The starting design is a 63-residue minibinder modelled against peptidase M23 from Bacillaceae, possibly a single domain of that protein. It lays its first strand along the edge of a target sheet, runs a proline-rich loop over a target helix, and ends in a helix resting on a hydrophobic patch.

Target sequence: MQYNQEADRTANRQVKNALELAVHDAALALDEAQLAQGNIVFDQVQARDNFNQSLVNNLELKSFSNKFFEPEVDSYYQDEFEVERIEFLDDSNATFPMDYNNNQYNIVERVNGPSIVAVLSTKSPRYFRGEGINIRKAVVYEYFK

Starting binder sequence: QVFFRLRTYNNDDDDPDETRDYDLAGNLVSSESSDDDDDDYPDFPPPPPSPEIQQALQIILNQ

Predicted starting complex, target first:
């Protein structure tokens, strides 16, 4: 029981930190031609690749897809990760400031600039019998104007 | 100066559990949290973009 509670706390912290780093890495992928014109537009292909590589590296995952990742054999985690959402709001598809509403994940944000919204989920690991808890984290990364 | 903001949701509430503001170099400028993470922030943020991209972002975001 004590080890499972510590595993839950550790997984909550690590998943949060990994998602934050992955979104930051994704946000660095900017379309340089648009940037030269004074527009912040994400290079979504590069951003998703940066996001995925960050998760793989920080959480020791192996499977490459846009949505599902499997832990490596020596990983701390024992269950698949799902990227439930990754959305890009930028000068190519939005006018800022804007209100972002996602009732599925209870995200209500007024964003003043280009943003990335991402949701990641998994289960915490178990050292003893029992099911891990469901862990879901959402991050909104906003370039602040 | 704040250039980007990170909001994190840890449960299905409509308020974020944590808001962190950063300058363009990635230094933490301010942090508000209902559930302060006692771990330090040594690996976050990742290295900033190239100096050319940083300069462009500074002009755009500082308008």
């Amino acid at each position: 029981m004590q080890y499972n509670q510590e595993a839950d706390r550790t997984a909550n912290r690590q998943v949060k930190n990994a998602l934050e780093l992955a979104v930051h890495d994704a946000a660095l992928a900017l379309d340089e031609a648009q940037l030269a014109q004074g527009n912040i537009v994400f290079d979504q292909v590069q951003a998703r690749d940066n996001f995925n590589q960050s998760l793989v590296n920080n959480l020791e995952l192996k499977s490459f897809s846009n949505k599902f990742f499997e832990p490596e054999v020596d990983s701390y985690y024992q269950d698949e990760f799902e990227v439930e959402r990754i959305e890009f709001l930028d000068d190519s598809n939005a006018t800022f400031p804007m209100d972002y509403n996602n009732n599925q994940y209870n995200i209500v944000e007024r964003v003043n600039g280009p943003s990335i919204v991402a949701v990641l989920s998994t289960k915490s690991p178990r050292y003893f019998r029992g099911e891990g808890i469901n862990i879901r984290k959402a991050v909104v990364y906003e370039y602040f104007k | 100066q704040v250039f980007f903001r990170l909001r994190t949701y840890n449960n299905d509430d409509d308020d974020p559990d944590e808001t962190r503001d950063y300058d363009l170099a990635g230094n933490l400028v301010s942090s508000e949290s209902s559930d302060d993470d006692d771990d330090d922030y040594p690996d976050f943020p990742p290295p900033p973009p190239s100096p050319e991209i940083q300069q462009a972002l500074q002009i755009i975001l500082n308008q």

Binder F3, R5, R7 and Y9 form backbone hydrogen bonds with target F144, E142, V140 and A138, respectively. The proline-rich loop covers target L21, H24 and L28, and the final helix meets target L30, L35 and I40. All structures here are predictions, and every effect on binding is judged by computation, not measured. Each trial mutates the incumbent, the best binder so far.

Trial 1 combines L6I, D39E and F44L and is predicted to be neutral. In the first strand, I6 keeps target E20 and Y141 but lets go of V139. In the loop, E39 loses the salt bridge to target R13, and L44 retains only target L21. New contacts, including a salt bridge from binder D43 to target K16, may compensate.

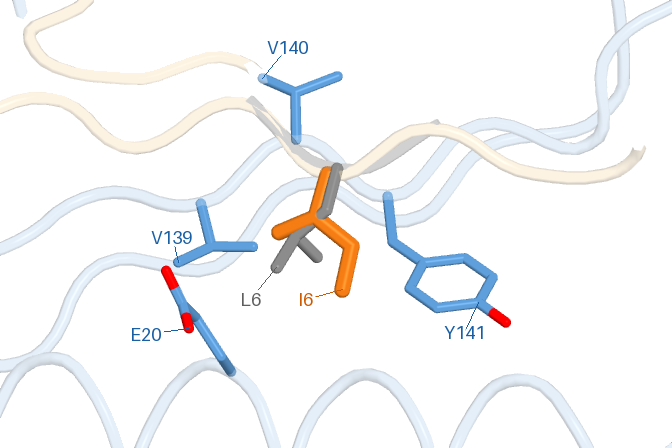
L6I beside target E20, V139, V140 and Y141, with the old side chain gray, the new one orange and target residues blue. The close-ups each come from a single predicted structure, whose polar contacts are dashed; only those that persist from model to model count as bonds in the text.

Trial 2 makes F4L, R20D and L61I, and predicted affinity is lower. The complex cannot be placed reliably, so any explanation is tentative. Binder F4 had packed against target H24, Y141 and Y143, and binder L61 against target I40 and Y143. R20D, in the second strand, puts an acid where arginine had paired with target E20, which could cause repulsion.

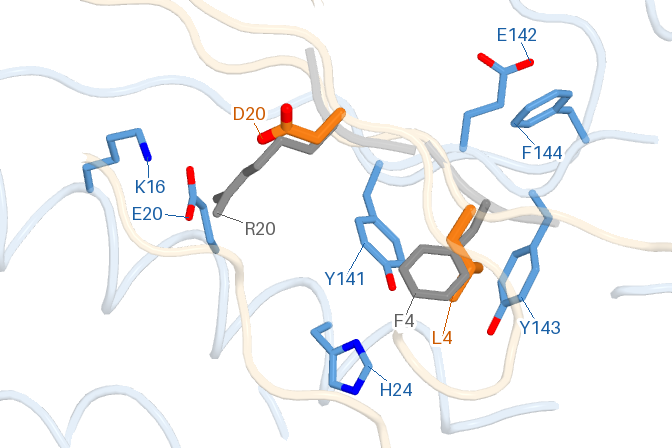
F4L and R20D with target K16, E20, H24 and Y141 through F144.

Trial 3, with V2T, P16S and D37T in loops, leaves predicted affinity essentially unchanged. T2 rests on target F144 as the similarly shaped valine did. Binder P16 and D37 only grazed target E109 and R13, and their replacements make no lasting contact, so there was probably little to lose.

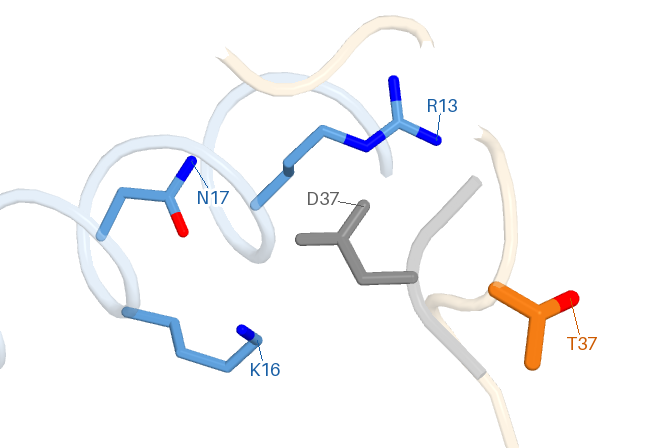
D37T near target R13, K16 and N17.

Trial 4 introduces Y9F, D37H and P46A, and the calculation has no clear preference. Without its hydroxyl, F9 loses the hydrogen bond to target E109, but it keeps its packing and adds target V140. The ring thus seems to matter more than the hydroxyl. H37 still brushes target R13, while A46 gives up most of the proline's contact with the target helix.

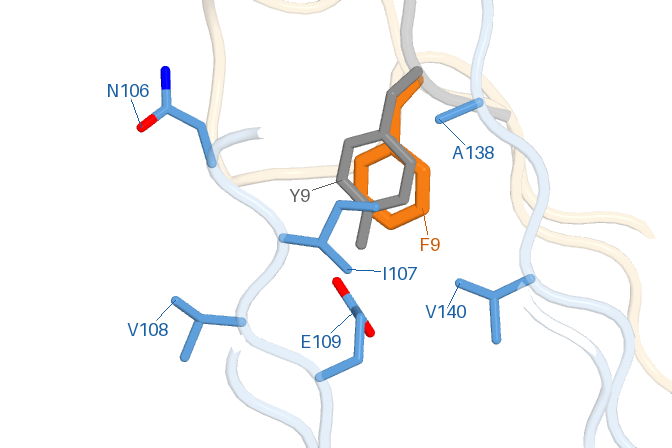
Y9F among target N106 through E109, A138 and V140.

Trial 5 changes the first strand with R7F, Y9R and N10L, and underperforms in silico. F7 loses the salt bridges to target E109 and E142, though it packs on E109 and V140. R9 turns to target N106, abandoning the ring's packing on I107, E109 and A138. L10 trades a hydrogen bond to target K137 for contact with K16. The backbone pairing at binder positions 7 and 9 survives, suggesting a side-chain cost, although no single mutation can be blamed.

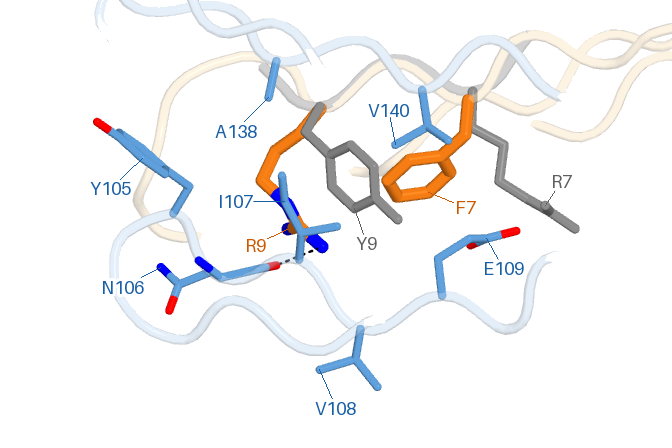
Y9R and R7F with target Y105 through E109, A138 and V140.

In trial 6, L6I, D37S and F44P perform about as well as the incumbent in silico. I6 again loses target V139, and S37 has no stable partner. P44 leaves target E20 and H24 and lies on N17 and L21 instead. Binder D43 gains a salt bridge to target K16 as binder R20 loses its own to target E20, so these rearrangements may roughly cancel.

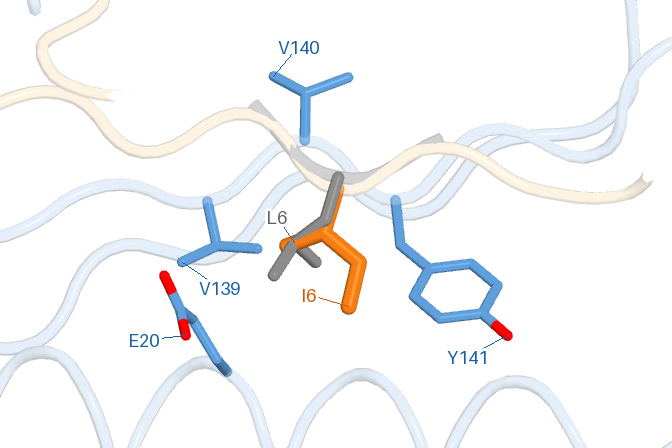
L6I alongside target E20 and V139 through Y141.

Trial 7 brings together R5K, Y9F and R20K, with no appreciable change in predicted affinity. These swaps preserve the local chemistry. K5 keeps the backbone bond to target E142 and the packing on F144, F9 again exchanges its hydrogen bond to target E109 for contact with V140, and K20 still pairs with target E20.

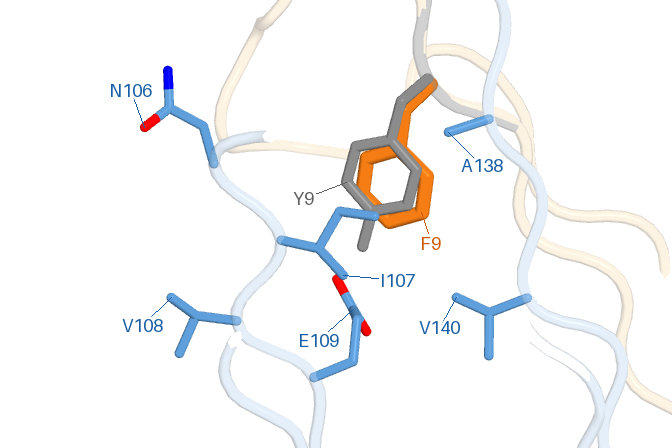
Y9F against target N106 through E109, A138 and V140.

Trial 8 tests N11D alone, which is predicted to be neutral. Neither side chain makes a persistent target contact from this loop, so the added charge apparently has little to act on.

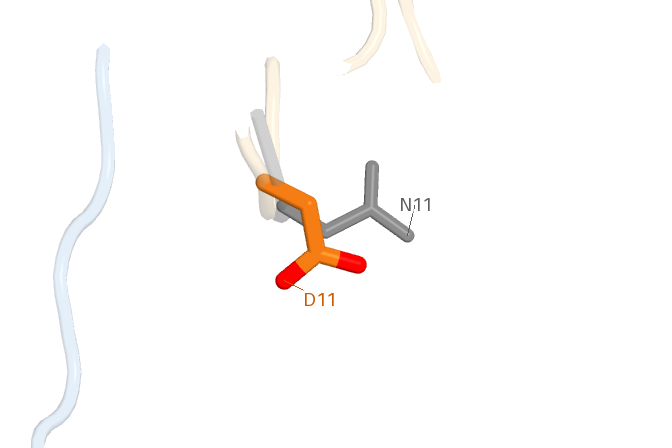
N11D, with no target residue close enough to be drawn.

Trial 9 applies L6T, D37Q and I53V and is level with the incumbent by the score. The smaller, more polar T6 holds target V139 and Y141 but no longer packs on E20. Q37 loses a marginal contact with target R13, and V53 in the helix still reaches target L35. Binder position 6 appears to tolerate modestly sized alternatives to leucine.

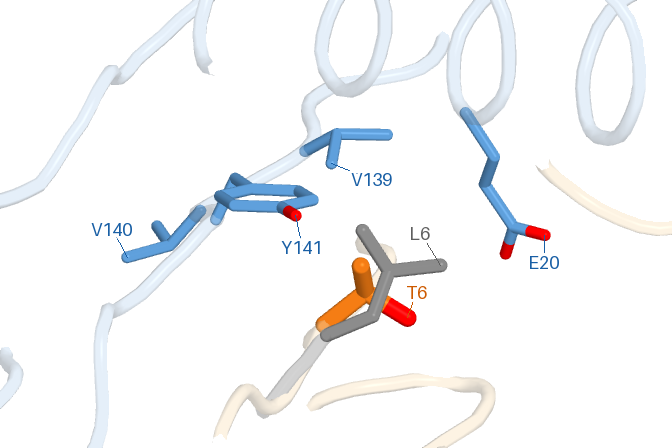
L6T next to target E20, V139, V140 and Y141.

Trial 10 makes R5K, D13E and E18K, and the calculation neither favors nor disfavors it. K5 keeps the arginine's contacts, and E13 only skims target Y105 and N106. The charge reversal at binder position 18 replaces a salt bridge to target K16 with a like-charge approach, but also removes one to target E20. With opposite target charges so close together, the effects may offset each other.

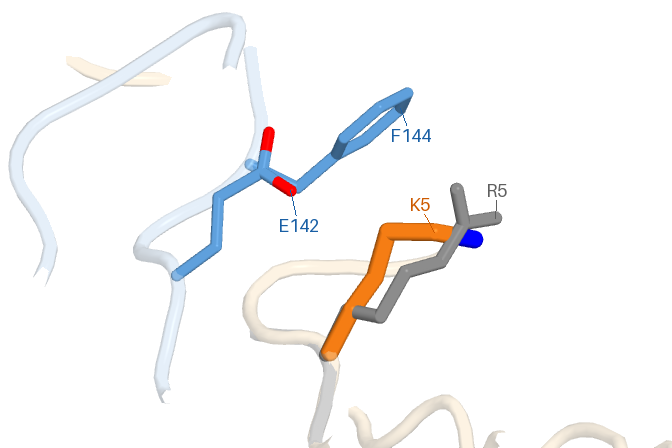
R5K with target E142 and F144.

Trial 11 tests D21V alone, and predicted affinity is higher. The aspartate in the second strand had no stable contact, whereas the valine packs on target F144. Binder F3 now packs there too, binder R5 gains a salt bridge to target E142, and binder L24 reaches target Y143, while binder V2, P45 and I53 lose contacts. A nonpolar side chain plausibly suits the aromatic ring better than a carboxylate, and valine also favors strand structure. This design becomes the incumbent.

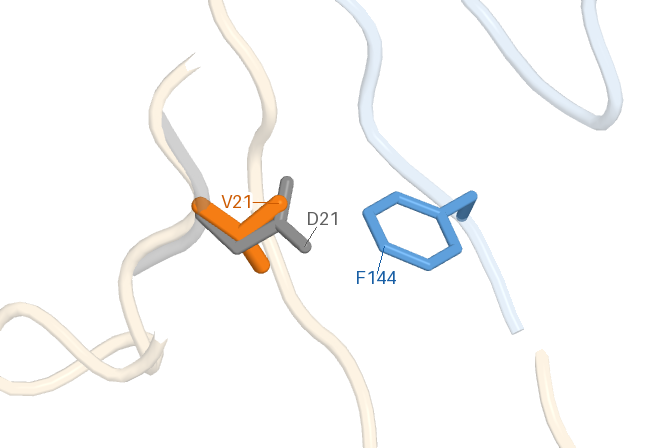
D21V beside target F144.

Trial 12 adds Q1E, and predicted affinity stays about the same. Both side chains sit at the fringe of target F144 and K145, and the new acid forms no salt bridge with the lysine.

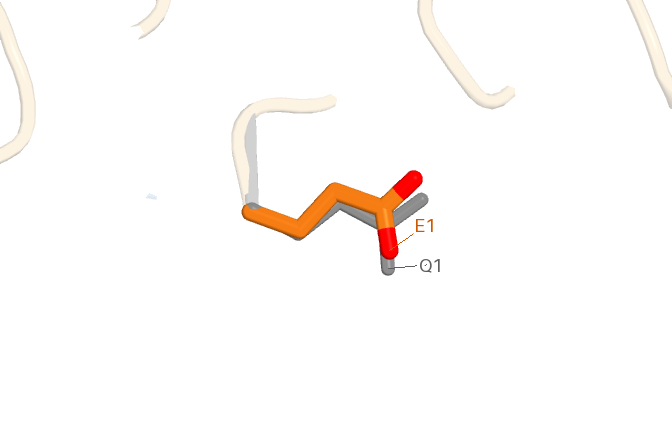
Q1E, with no target residue near enough to be shown.

Trial 13 combines D14S, P47S and L61F and is favored by the calculation. The loop serines behave like their predecessors: S14 grazes target N106, and S47 keeps a backbone hydrogen bond to target H24. In the helix, L61 packed only on target I40 in the incumbent, while F61 also reaches Y143, F144 and K145. Binder N62 gains a hydrogen bond to target K145. The larger ring filling this site is the likeliest explanation, though it is not tested alone. All three mutations are carried forward.

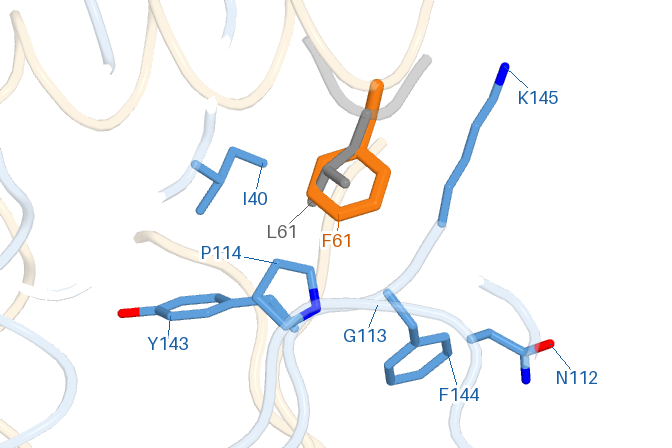
L61F among target I40, N112 through P114 and Y143 through K145.

Trial 14, with F3K, L6I and P45F, is predicted to be neutral. K3 keeps both the backbone bond and the packing with target F144, perhaps because lysine's aliphatic stretch can stand in for the ring. I6 once more loses target V139, and binder position 45 has no regular partner before or after.

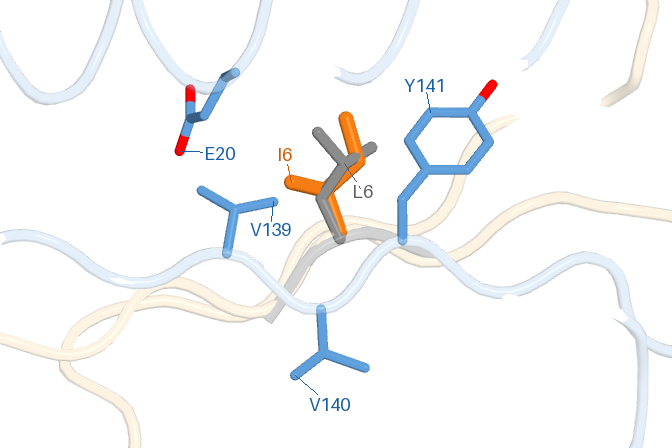
L6I with target E20, V139, V140 and Y141.

Trial 15 introduces S34R, P45F and I59R and outperforms the incumbent in silico. R34 makes no steady contact from its loop, F45 only brushes target L21, and R59 in the helix just reaches target L35. These contacts do not explain the gain, and P45F has already appeared in a neutral combination. All three mutations join the incumbent.

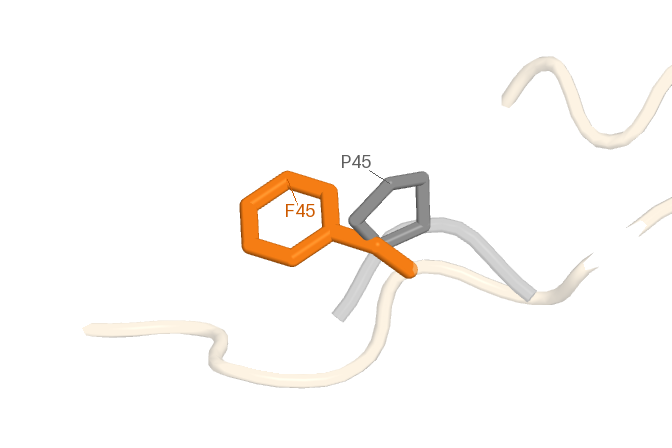
P45F, with no target residue within drawing range.

Trial 16 makes F4H, R5Y and V21Y, and predicted affinity is much lower. No trustworthy binding pose emerges, leaving the new contacts unknown. Previously, binder F4 sat among target H24, Y141 and Y143, binder R5 paired with target E142, and both R5 and V21 of the binder packed on target F144. A more polar ring at position 4 and bulky tyrosines crowding target F144 are possible causes.

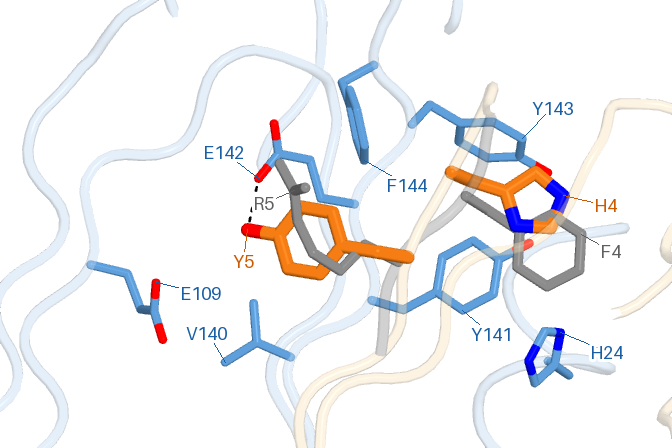
R5Y and F4H with target H24, E109 and V140 through F144.

Trial 17 places the aromatics L6Y, R7Y and E18F in the strands and is inferior by the score. Y6 exchanges target V139 for H24, and binder F44 loses its own packing on that histidine, hinting that the tyrosine crowds the loop. Y7 gives up the salt bridges to target E109 and E142 while packing on E109 and V140. F18 loses the salt bridge to target K16 and hardly meets the target. Their separate contributions are unresolved.

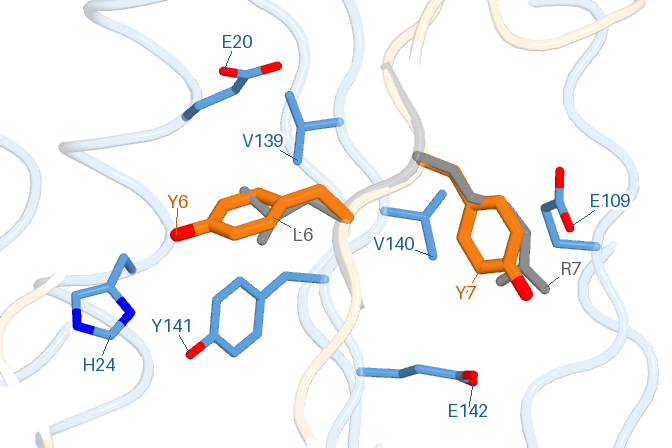
R7Y and L6Y with target E20, H24, E109 and V139 through E142.

Trial 18, carrying F4L, P48A and R59P, is strongly disfavored by the calculation. L4 keeps target Y141 and Y143 but no longer reaches H24, and binder F44 loses target E20 and H24. A48 skims target L28 as the proline did. P59 loses a faint contact with target L35 and may distort the binder's helix, since proline cannot donate a backbone hydrogen bond. That distortion, the missing ring at position 4, or both could account for the drop.

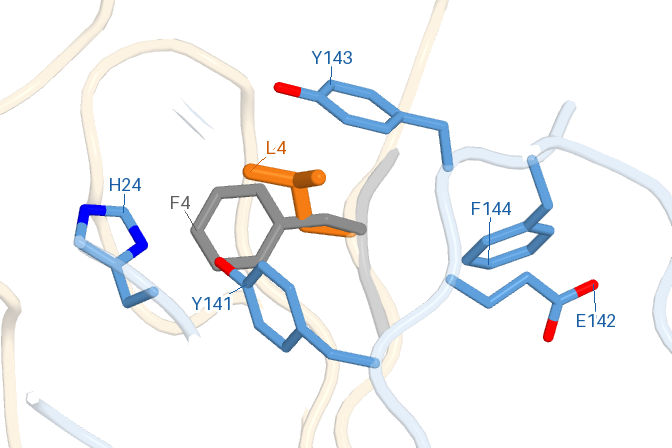
F4L with target H24 and Y141 through F144.

Trial 19 makes F3L, R7Y and P49I, and predicted affinity barely moves. L3 keeps its contacts with target F144, and I49 in the loop adds target Y143 to L28. Y7 again forfeits the salt bridges, but here forms a hydrogen bond to target E142. Those bridges therefore appear replaceable, and their loss may not be what set back trials 5 and 17.

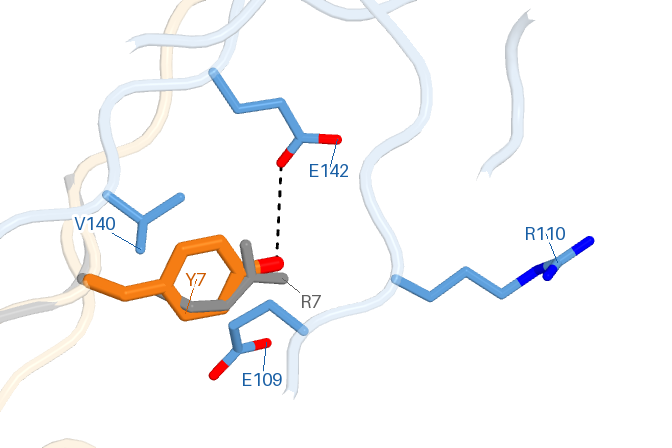
R7Y beside target E109, R110, V140 and E142.

The best design overall is the one from trial 15, carrying D14S, D21V, S34R, P45F, P47S, I59R and L61F. Its predicted affinity is much higher than that of the start, and its interface is modelled with confidence.

Final binder sequence: QVFFRLRTYNNDDSDPDETRVYDLAGNLVSSESRDDDDDDYPDFFPSPPSPEIQQALQRIFNQ

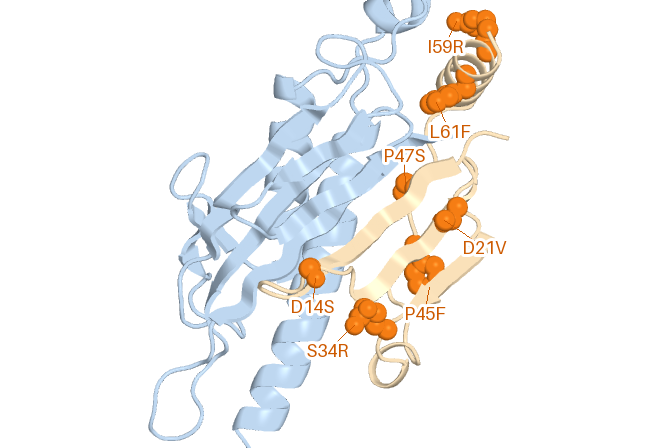
The final complex, with the target pale blue, the binder pale orange and side chains that differ from the start shown as orange spheres.

For this target, the predictions favor a strand paired with target A138 through F144, supported by nonpolar packing around target Y141, Y143 and F144. Valine at binder position 21 is the only gain traced to a single mutation. Phenylalanine at binder position 61 appears to fill the space between target I40 and Y143 through K145, while binder A56, L57 and I60 cover the adjoining hydrophobic patch. Phenylalanine is also the preferred choice at binder position 4: every variant replacing it underperforms in silico, though always with other mutations present.

The calculations accept either tyrosine or phenylalanine at binder position 9, leucine, isoleucine or threonine at 6, arginine or tyrosine at 7, and arginine or lysine at 5 and at 20, which faces target E20. Binder positions 3, 18, 37 and 44 are fairly forgiving. Changes to treat cautiously, all seen only in disfavored combinations, include tyrosine at binder positions 5, 6 or 21, arginine at 9, leucine at 10, an acid at 20, and proline at 59 in the helix.